A two-helix minibinder against ribulose-phosphate 3-epimerase

The surface covered by this binder lay on a ribulose-phosphate 3-epimerase from the Parcubacteria group. It was largely helical, with aromatic side chains and a lysine along one stretch, and a leucine among polar residues along another.

Target sequence: MNIIPAILAKTSEEFEKLFRTVEPHVDRVHLDVCDGDFVPTKTISGYEELVKIETKVKFDVHLMVSRPEDQMYFWYKTKADRFLIHAETDRGHRNLIGQIHLNGRQVGLVLNPETRAEKIVEFLDDIDFVQFMTVNPGFYGSEFMESVIGKISEFHNQYPSMPIFVDGGVNPETARRLAAIGVTTFVVGSYVLDSENVGKAIEELRSISNNE

Starting binder: KPTRAEVIAMFQKELAELEAKFNAEVAQLRAEHGDDKEGYQFLLSNFLAKFMPLSDYYVKLYNQ

Predicted complex (target, then binder):
């Protein structure tokens, strides 16, 4: 249903180029932020770019970082309104979730493919959505991991009102399968960004989600 | 106990006071020493050390 392009950029120039390519076609983008510690990849910091960008597009910020709590003040100076923090970096996320809400933003918890959903059960009354990684995080164009489908299906059956996001290996075939098990939001990298016609690729995915 | 809207308003008032003090210190640093990156990082570190406990206190109130 909801298709959100993912931007993973190692320089400000790369960020600007990718952003301007998707900007005409969407109301929201998903910015991948990698610290080189939680994941091996290192990206731009992101908040320096977002504080000065002029756009009507809204931003999700996916913090693939070991200490998300150390960055949040800088993000609150930007227009970013939804934050995704990893369950695997929990050092007091109940306080961090409360802080994000206190500052008028939404928050979701992200699960890596190997992380069991039980890890986030204590937070479900406090968060706005859950994201399942269907690839190892921090890499562009990684392969879809079939084992995550069962985890998502079990979670949706148990918590049917919790919005479910997926990130990794999204294309028309995987999107049909994930929508059938209750996924409502699809974070899409290479299928969209590597296409010859970005707008057409986005519309193609939107039609598949709406049809099933 | 205060409403969530009252908690937000109290937090924002105290945060604005803390930010005003930080901004004044940065302005004085720039006037006296120009683009002093070490001095700026020291002031920022001190600000963040005050921001976090302030935030934690108001998060507890918000979640009561």
């Amino acid at each position: 249903m909801n298709i959100i392009p993912a931007i993973l950029a190692k320089t400000s120039e790369e960020f600007e180029k990718l952003f301007r390519t998707v900007e005409p076609h969407v109301d929201r983008v998903h910015l991948d932020v990698c610290d080189g510690d939680f994941v091996p990849t290192k990206t731009i910091s992101g908040y320096e770019e977002l504080v000065k960008i002029e756009t009507k597009v809204k931003f999700d910020v996916h913090l693939m970082v070991s200490r998300p709590e150390d960055q949040m003040y800088f993000w609150y100076k930007t227009k970013a309104d939804r934050f995704l923090i990893h369950a695997e970096t929990d050092r007091g996320h109940r306080n961090l979730i409360g802080q994000i809400h206190l500052n008028g933003r939404q928050v979701g918890l992200v699960l890596n493919p190997e992380t069991r959903a039980e890890k986030i059960v204590e937070f479900l009354d406090d968060i706005d959505f859950v994201q399942f990684m269907t690839v190892n995080p921090g890499f562009y164009g990684s392969e879809f991991m079939e084992s995550v489908i069962g985890k998502i299906s079990e979670f949706h059956n148990q918590y049917p009102s919790m919005p479910i996001f997926v990130d990794g290996g999204v294309n028309p075939e995987t999107a049909r399968r994930l929508a059938a098990i209750g996924v409502t939001t699809f974070v899409v990298g290479s299928y969209v960004l590597d296409s010859e016609n970005v707008g057409k690729a986005i519309e193609e995915l939107r039609s598949i989600s709406n049809n099933e | 106990k205060p409403t969530r809207a009252e908690v937000i308003a109290m937090f924002q008032k105290e945060l604005a006071e803390l930010e005003a003090k930080f901004n004044a210190e940065v302005a004085q640093l720039r006037a006296e020493h120009g683009d002093d990156k070490e001095g700026y990082q020291f002031l920022l570190s001190n600000f963040l050390a005050k921001f976090m406990p302030l935030s934690d206190y108001y998060v507890k109130l918000y979640n009561q």

All structures and outcomes here came from computation, and none from experiment.

On the binder's first helix, Phe11 rested against target Leu102 and Asn103, while Glu19 hydrogen-bonded to target Tyr73 and formed a salt bridge with target Lys77. On its second helix, Leu44, Phe47, Leu48 and Phe51 covered the target's Tyr73, Phe74 and Tyr76. Farther along, binder Ser55, Tyr58 and Val59 met the target between Asn95 and Leu102. Each step made two swaps in the baseline, the best binder up to that point.

Step 1. Glu19→Arg + Asp56→Tyr was far inferior by the score. Arg19 lost the bonds to target Tyr73 and Lys77 and only brushed Tyr76, while Tyr56 gave up a marginal contact with target Asn95. A positive charge near the lysine was a plausible cause, although the two swaps were not separated.

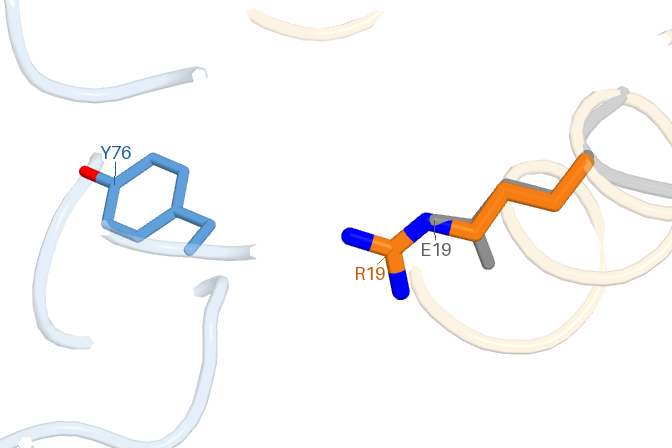
Glu19→Arg near target Tyr76, with the old binder laid onto the new pose, the old side chain gray, the new one orange and the target blue. These views use one predicted model apiece and draw its polar contacts as dashes; the text counts only contacts that most of the models share.

Step 2. With Phe11→Leu + Tyr58→Trp, computed binding fell steeply. Both original rings had leaned on target Leu102, and the variant could not be placed reliably. Shrinking one side chain while enlarging the other may have spoiled the fit around that leucine.

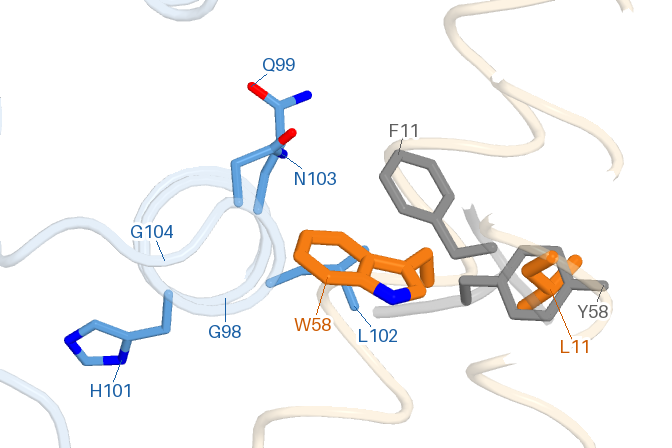
Phe11→Leu + Tyr58→Trp laid onto the earlier pose, near target Leu102 and Asn103.

Step 3. Leu15→Met + Asn63→Asp left computed binding about level, and the baseline stood. Met15 reached target Tyr73, where the leucine had lacked a steady partner. Asp63 grazed target Arg94 and Gly98, little more than the asparagine had done. An added contact thus brought no net gain.

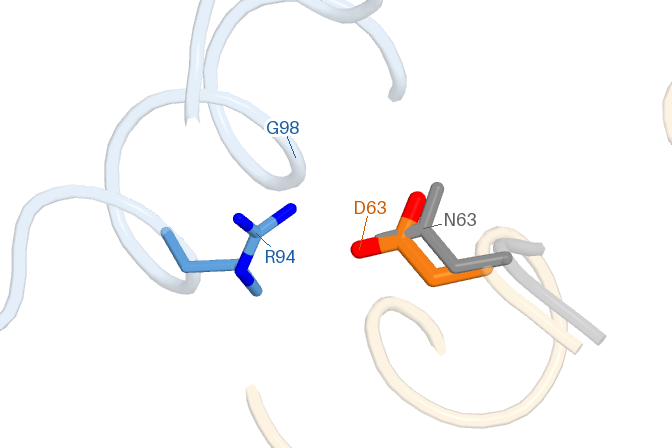
Asn63→Asp beside target Arg94 and Gly98.

Step 4. The calculation strongly disfavored Leu48→Lys + Phe51→Ala. Both original residues had covered target Tyr73, with Phe51 also against Tyr76, and no dependable pose remained. Adding a charge and removing a ring probably dismantled the hydrophobic cover over these tyrosines.

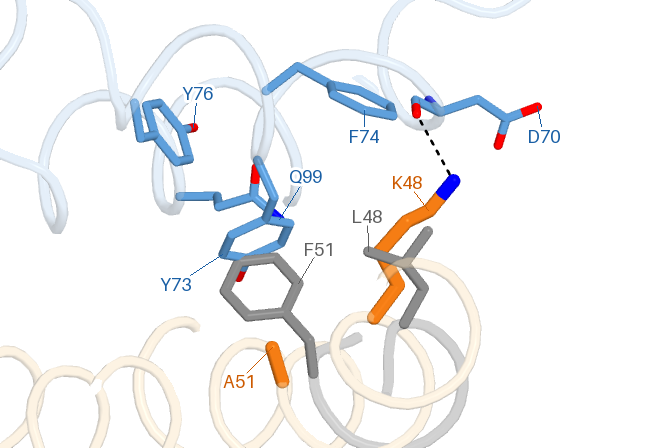
Leu48→Lys + Phe51→Ala with target Tyr73, Phe74 and Tyr76.

Step 5. Ile8→Asn + Asp56→Asn was superior by the score and became the baseline. Asn8, in the first helix, skimmed target Leu102 as the isoleucine had, and Asn56, in the second, lost the aspartate's faint contact with target Asn95. The contacts did not explain the gain.

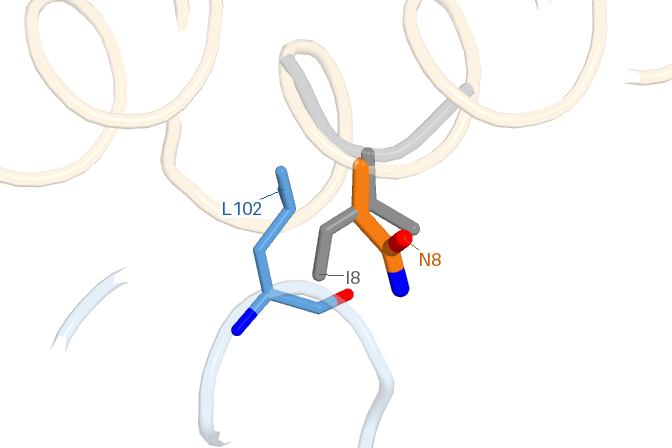
Ile8→Asn beside target Leu102.

Step 6. Gln12→Lys + Met52→Tyr was expected to reduce affinity. Lys12 lost light contacts with target Leu102 and Asn103. Tyr52 exchanged the methionine's slight touch on target Gln99 for hydrogen bonds to the backbone of target Glu69 and Asp70. Such bonds must repay the cost of displacing water, and these perhaps did not.

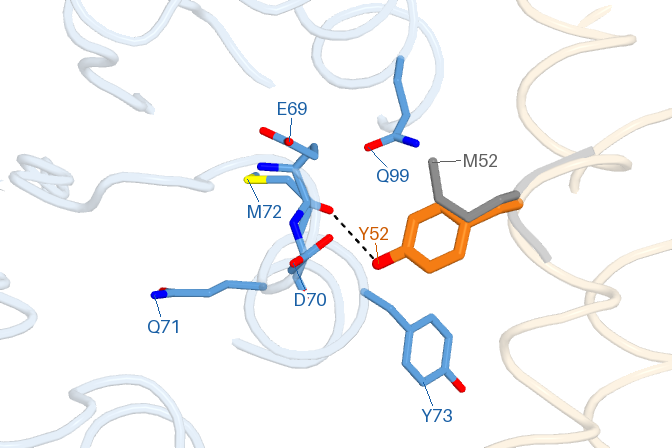
Met52→Tyr with target Glu69, Asp70 and Gln99.

Step 7. Computed binding went up with Phe11→Tyr + Phe51→Trp, and both swaps were kept. Tyr11 still lay against target Leu102 and added a hydrogen bond to Asn103. Trp51 met the same target residues as before, Tyr73, Tyr76 and Gln99, with a broader ring. Each swap preserved an aromatic contact while offering something more, so either could have helped.

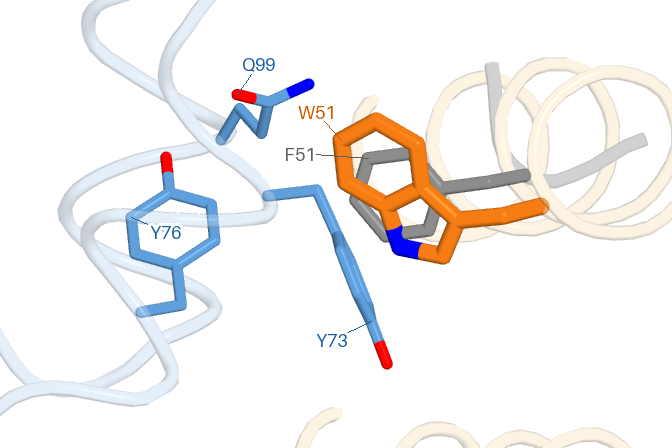
Phe51→Trp with target Tyr73, Tyr76 and Gln99.

Step 8. Asn8→Phe + Val59→Trp was heavily disfavored by the calculation. In the current baseline, Asn8 had hydrogen-bonded to the backbone of target Leu102, which Phe8 only grazed. Trp59 bonded to target Asn95 and reached Leu102 but left Gln99, and binder Tyr62 came away from target His101. The indole may have been too bulky for the valine's place over target Gly98.

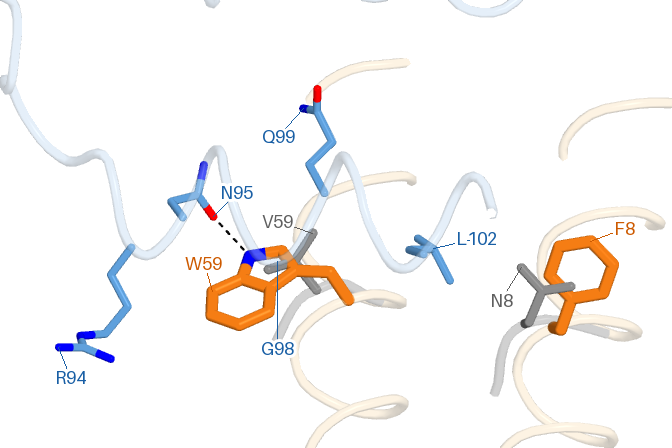
Asn8→Phe + Val59→Trp near target Asn95, Gly98 and Leu102.

Step 9. Glu19→Asp + Asn23→Asp sent computed binding sharply down. Asp19 retained both bonds to target Tyr73 and Lys77, and binder position 23 had no steady partner before or after. A hydrogen bond that binder Asn56 made to target Asn95 in this baseline disappeared, but the contacts hardly accounted for so large a fall.

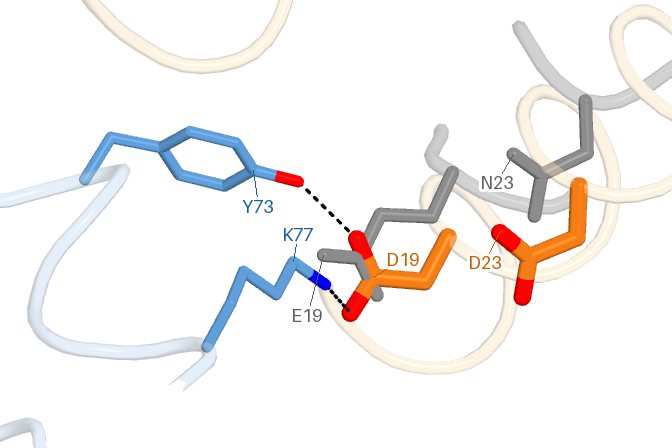
Glu19→Asp + Asn23→Asp with target Tyr73 and Lys77.

Step 10. Asn8→Ile + Asn63→Phe was expected to enhance affinity and became the baseline. The restored Ile8 traded a backbone hydrogen bond for packing against target Leu102. Near the binder's end, Phe63 settled against target Arg94, Gly98 and Asp126, where the asparagine had made only glancing contact. Glycine leaves room on a helix surface, which plausibly suited a flat ring. Elsewhere, binder Arg4 gained a salt bridge to target Asp126, and binder Gln12 and Val59 engaged target Leu102. Binder Tyr62 left that leucine, and Asn56 lost its hydrogen bond.

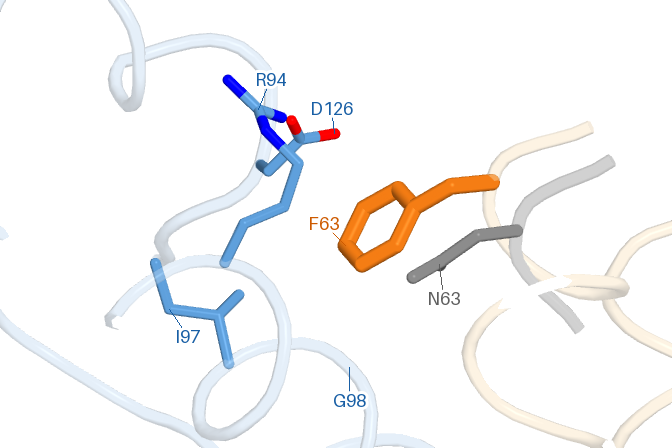
Asn63→Phe with target Arg94, Ile97, Gly98 and Asp126.

Step 11. By the score, Arg4→Met + Glu19→Arg was far inferior. The swaps removed the binder's salt-bridge partners for target Asp126 and Lys77, and its placement became uncertain. These two charge pairs may have helped to align the first helix.

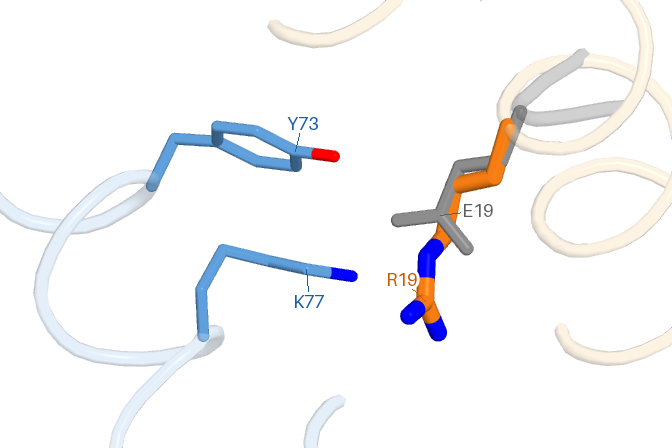
Glu19→Arg laid onto the earlier pose, beside target Tyr73 and Lys77.

Step 12. Tyr11→His + Ser55→Ala was expected to reduce affinity greatly. His11 stayed on target Leu102 but lost Asn103, and Ala55 lacked the hydroxyl for bonding to target Gln99. Binder Gln12 also lost its bond to the backbone of target Leu102. Together these losses suggested that the polar contacts around the leucine mattered.

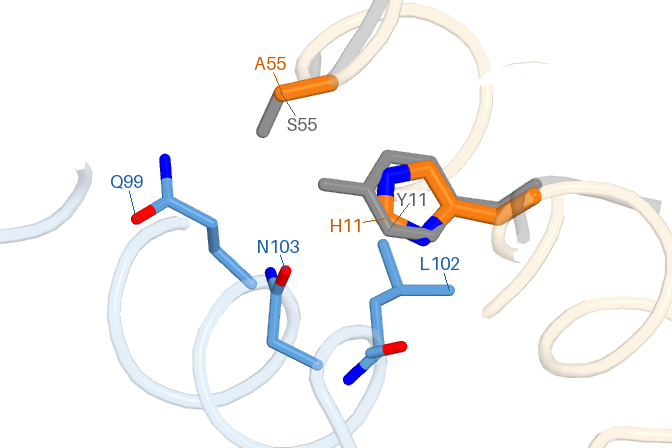
Tyr11→His + Ser55→Ala with target Gln99, Leu102 and Asn103.

Step 13. Computed binding dropped a long way with Leu15→Met + Phe63→Val. Met15 again reached target Tyr73, but Val63 only skimmed target Arg94, Asn95 and Gly98. Binder Gln12, Tyr58 and Val59 all lost contacts with target Leu102. Since Met15 had been tolerated in step 3, the missing ring was the likelier cause.

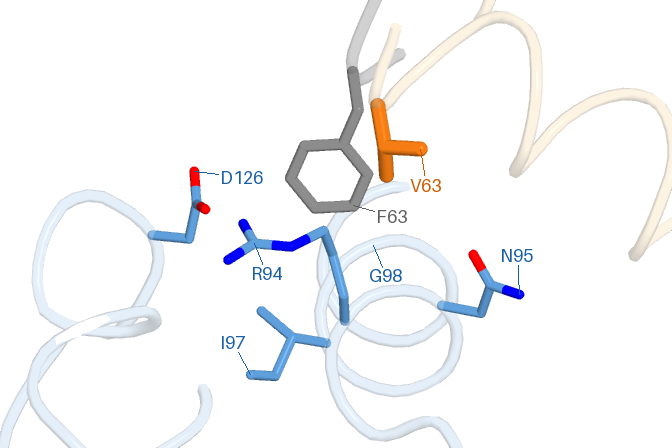
Phe63→Val with target Arg94, Asn95, Gly98 and Asp126.

Step 14. Arg4→Glu + Glu19→Arg was strongly disfavored by the calculation, and no reliable pose emerged. In the baseline arrangement, Glu4 would have faced target Asp126 and Arg19 target Lys77, turning two attractions into repulsions. The binder's net charge was unchanged, which pointed to where the charges sat.

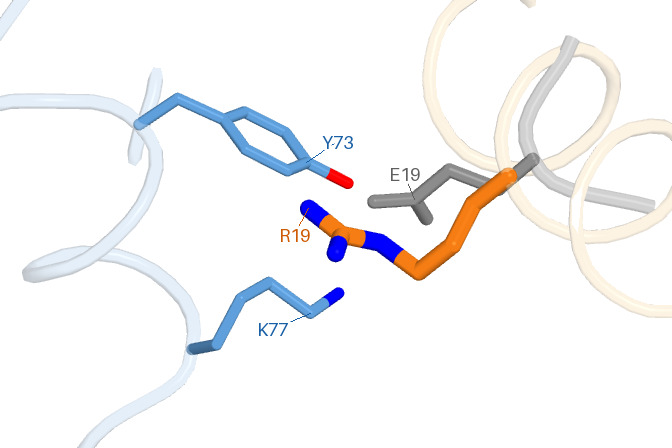
Glu19→Arg superimposed on the earlier pose, with target Tyr73 and Lys77.

Step 15. Glu19→Leu + Val59→Tyr proved much inferior by the score, leaving the binder without a trustworthy placement. Leucine could not reproduce the polar bonds to target Tyr73 and Lys77. Tyrosine, like tryptophan earlier, may have crowded the valine's seat among target Asn95, Gly98, Gln99 and Leu102.

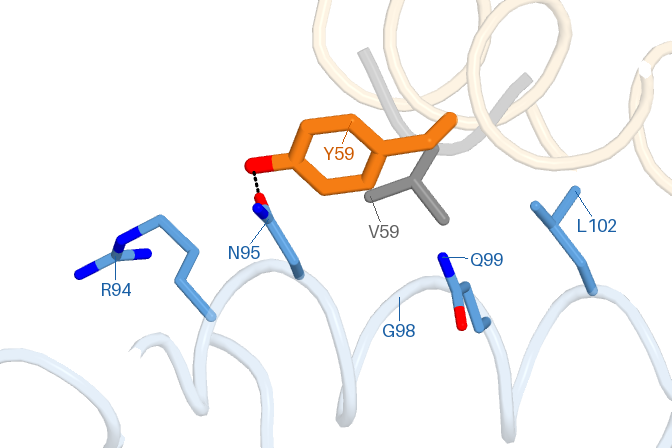
Val59→Tyr with target Asn95, Gly98, Gln99 and Leu102.

Step 16. With Phe47→Tyr + Phe63→Tyr, computed binding went down. Tyr47 remained on target Tyr73. Tyr63 added hydrogen bonds to the backbone of target Arg94 and Gly98 but left Asp126. Binder Glu19 lost its bond to target Tyr73, binder Leu44 shifted from target Phe74 to Tyr73, and binder Val59 left target Gly98. Accommodating the hydroxyls apparently disturbed other contacts.

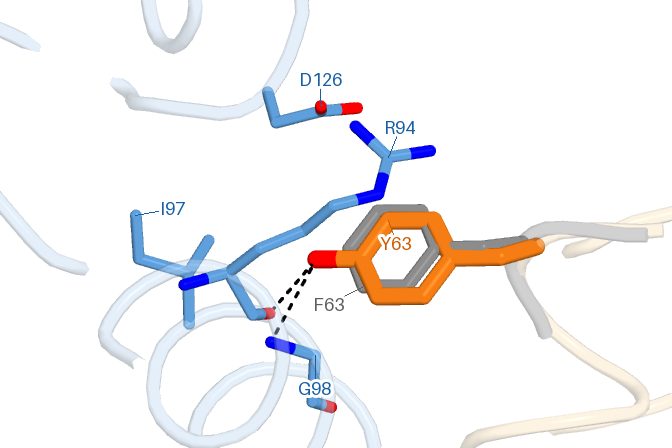
Phe63→Tyr with target Arg94, Gly98 and Asp126.

Step 17. The calculation disfavored Glu19→Leu + Leu44→Phe. Phe44 spanned target Tyr73 and Phe74, where the leucine had met only Phe74. Leu19, however, merely brushed target Tyr73 and offered Lys77 no charge. The wider packing seemingly failed to compensate for the lost polar bonds.

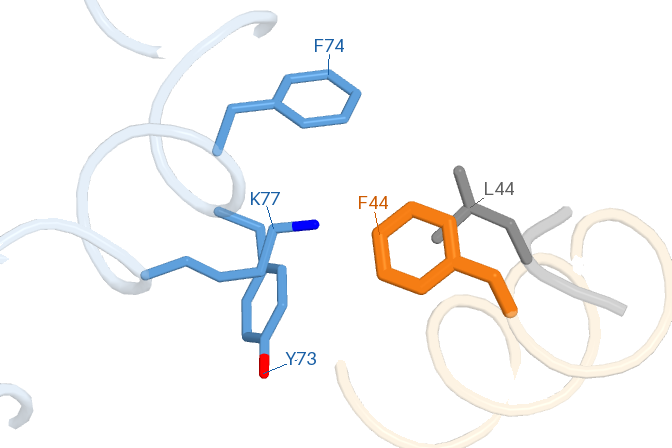
Leu44→Phe with target Tyr73, Phe74 and Lys77.

Step 18. Ser55→Pro + Phe63→Gln was expected to reduce affinity severely. Pro55 touched target Gln99 without the serine's hydrogen bond, and Gln63 replaced the ring's packing with a bond to the backbone of target Arg94. New contacts appeared at binder positions 48, 51 and 56, but binder Arg4 parted from target Asp126, and binder Ile8 and Gln12 from target Leu102. Proline may also have distorted the second helix.

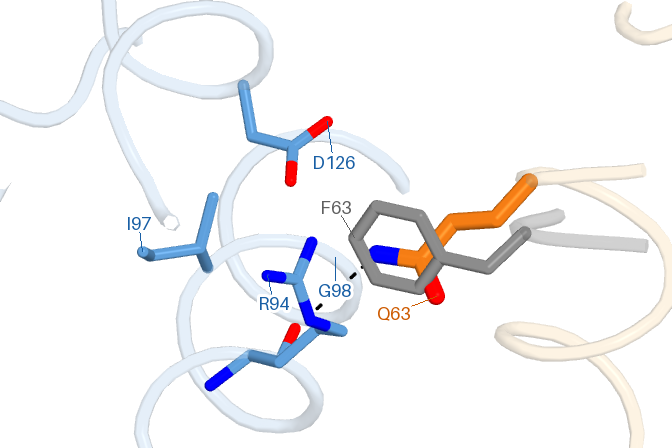
Phe63→Gln with target Arg94, Gly98 and Asp126.

The best design was the baseline set in step 10, which differed from the start by Phe11→Tyr + Phe51→Trp + Asp56→Asn + Asn63→Phe. It was far superior to the start by the score, and its interface was predicted with confidence.

Final binder: KPTRAEVIAMYQKELAELEAKFNAEVAQLRAEHGDDKEGYQFLLSNFLAKWMPLSNYYVKLYFQ

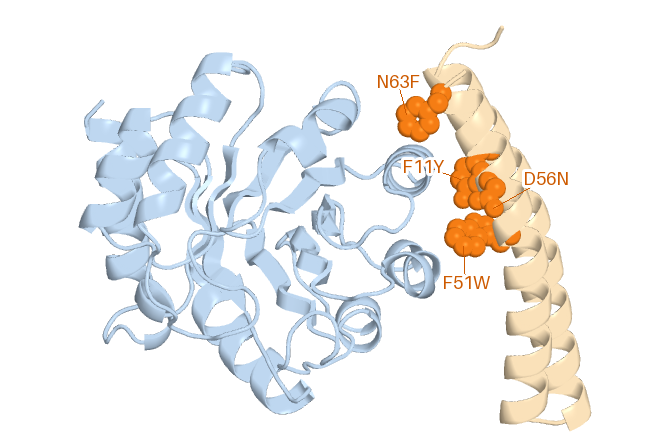
The final complex, with the target pale blue, the binder pale orange and the side chains that differ from the start as orange spheres.

Because the swaps came in pairs, the preferences of single positions remained inferences. Over the target's Tyr73, Phe74 and Tyr76, the predictions favored a hydrophobic cover of binder Leu44, Phe47, Leu48 and Trp51. Around target Leu102 they favored binder Ile8, Tyr11, Tyr58 and a compact Val59, with Phe63 laid against target Arg94 and Gly98. The favored polar contacts joined binder Glu19 to target Tyr73 and Lys77, binder Arg4 to target Asp126, binder Ser55 to target Gln99 and binder Tyr11 to target Asn103.

The predictions disfavored every binder that replaced Glu19, even with aspartate. They also went against designs with large rings at binder position 59, smaller side chains at 11 or 51, lysine at 48, alanine or proline at 55, or valine, tyrosine or glutamine in place of Phe63. Extra hydrogen bonds were often outweighed when established contacts were lost along the way.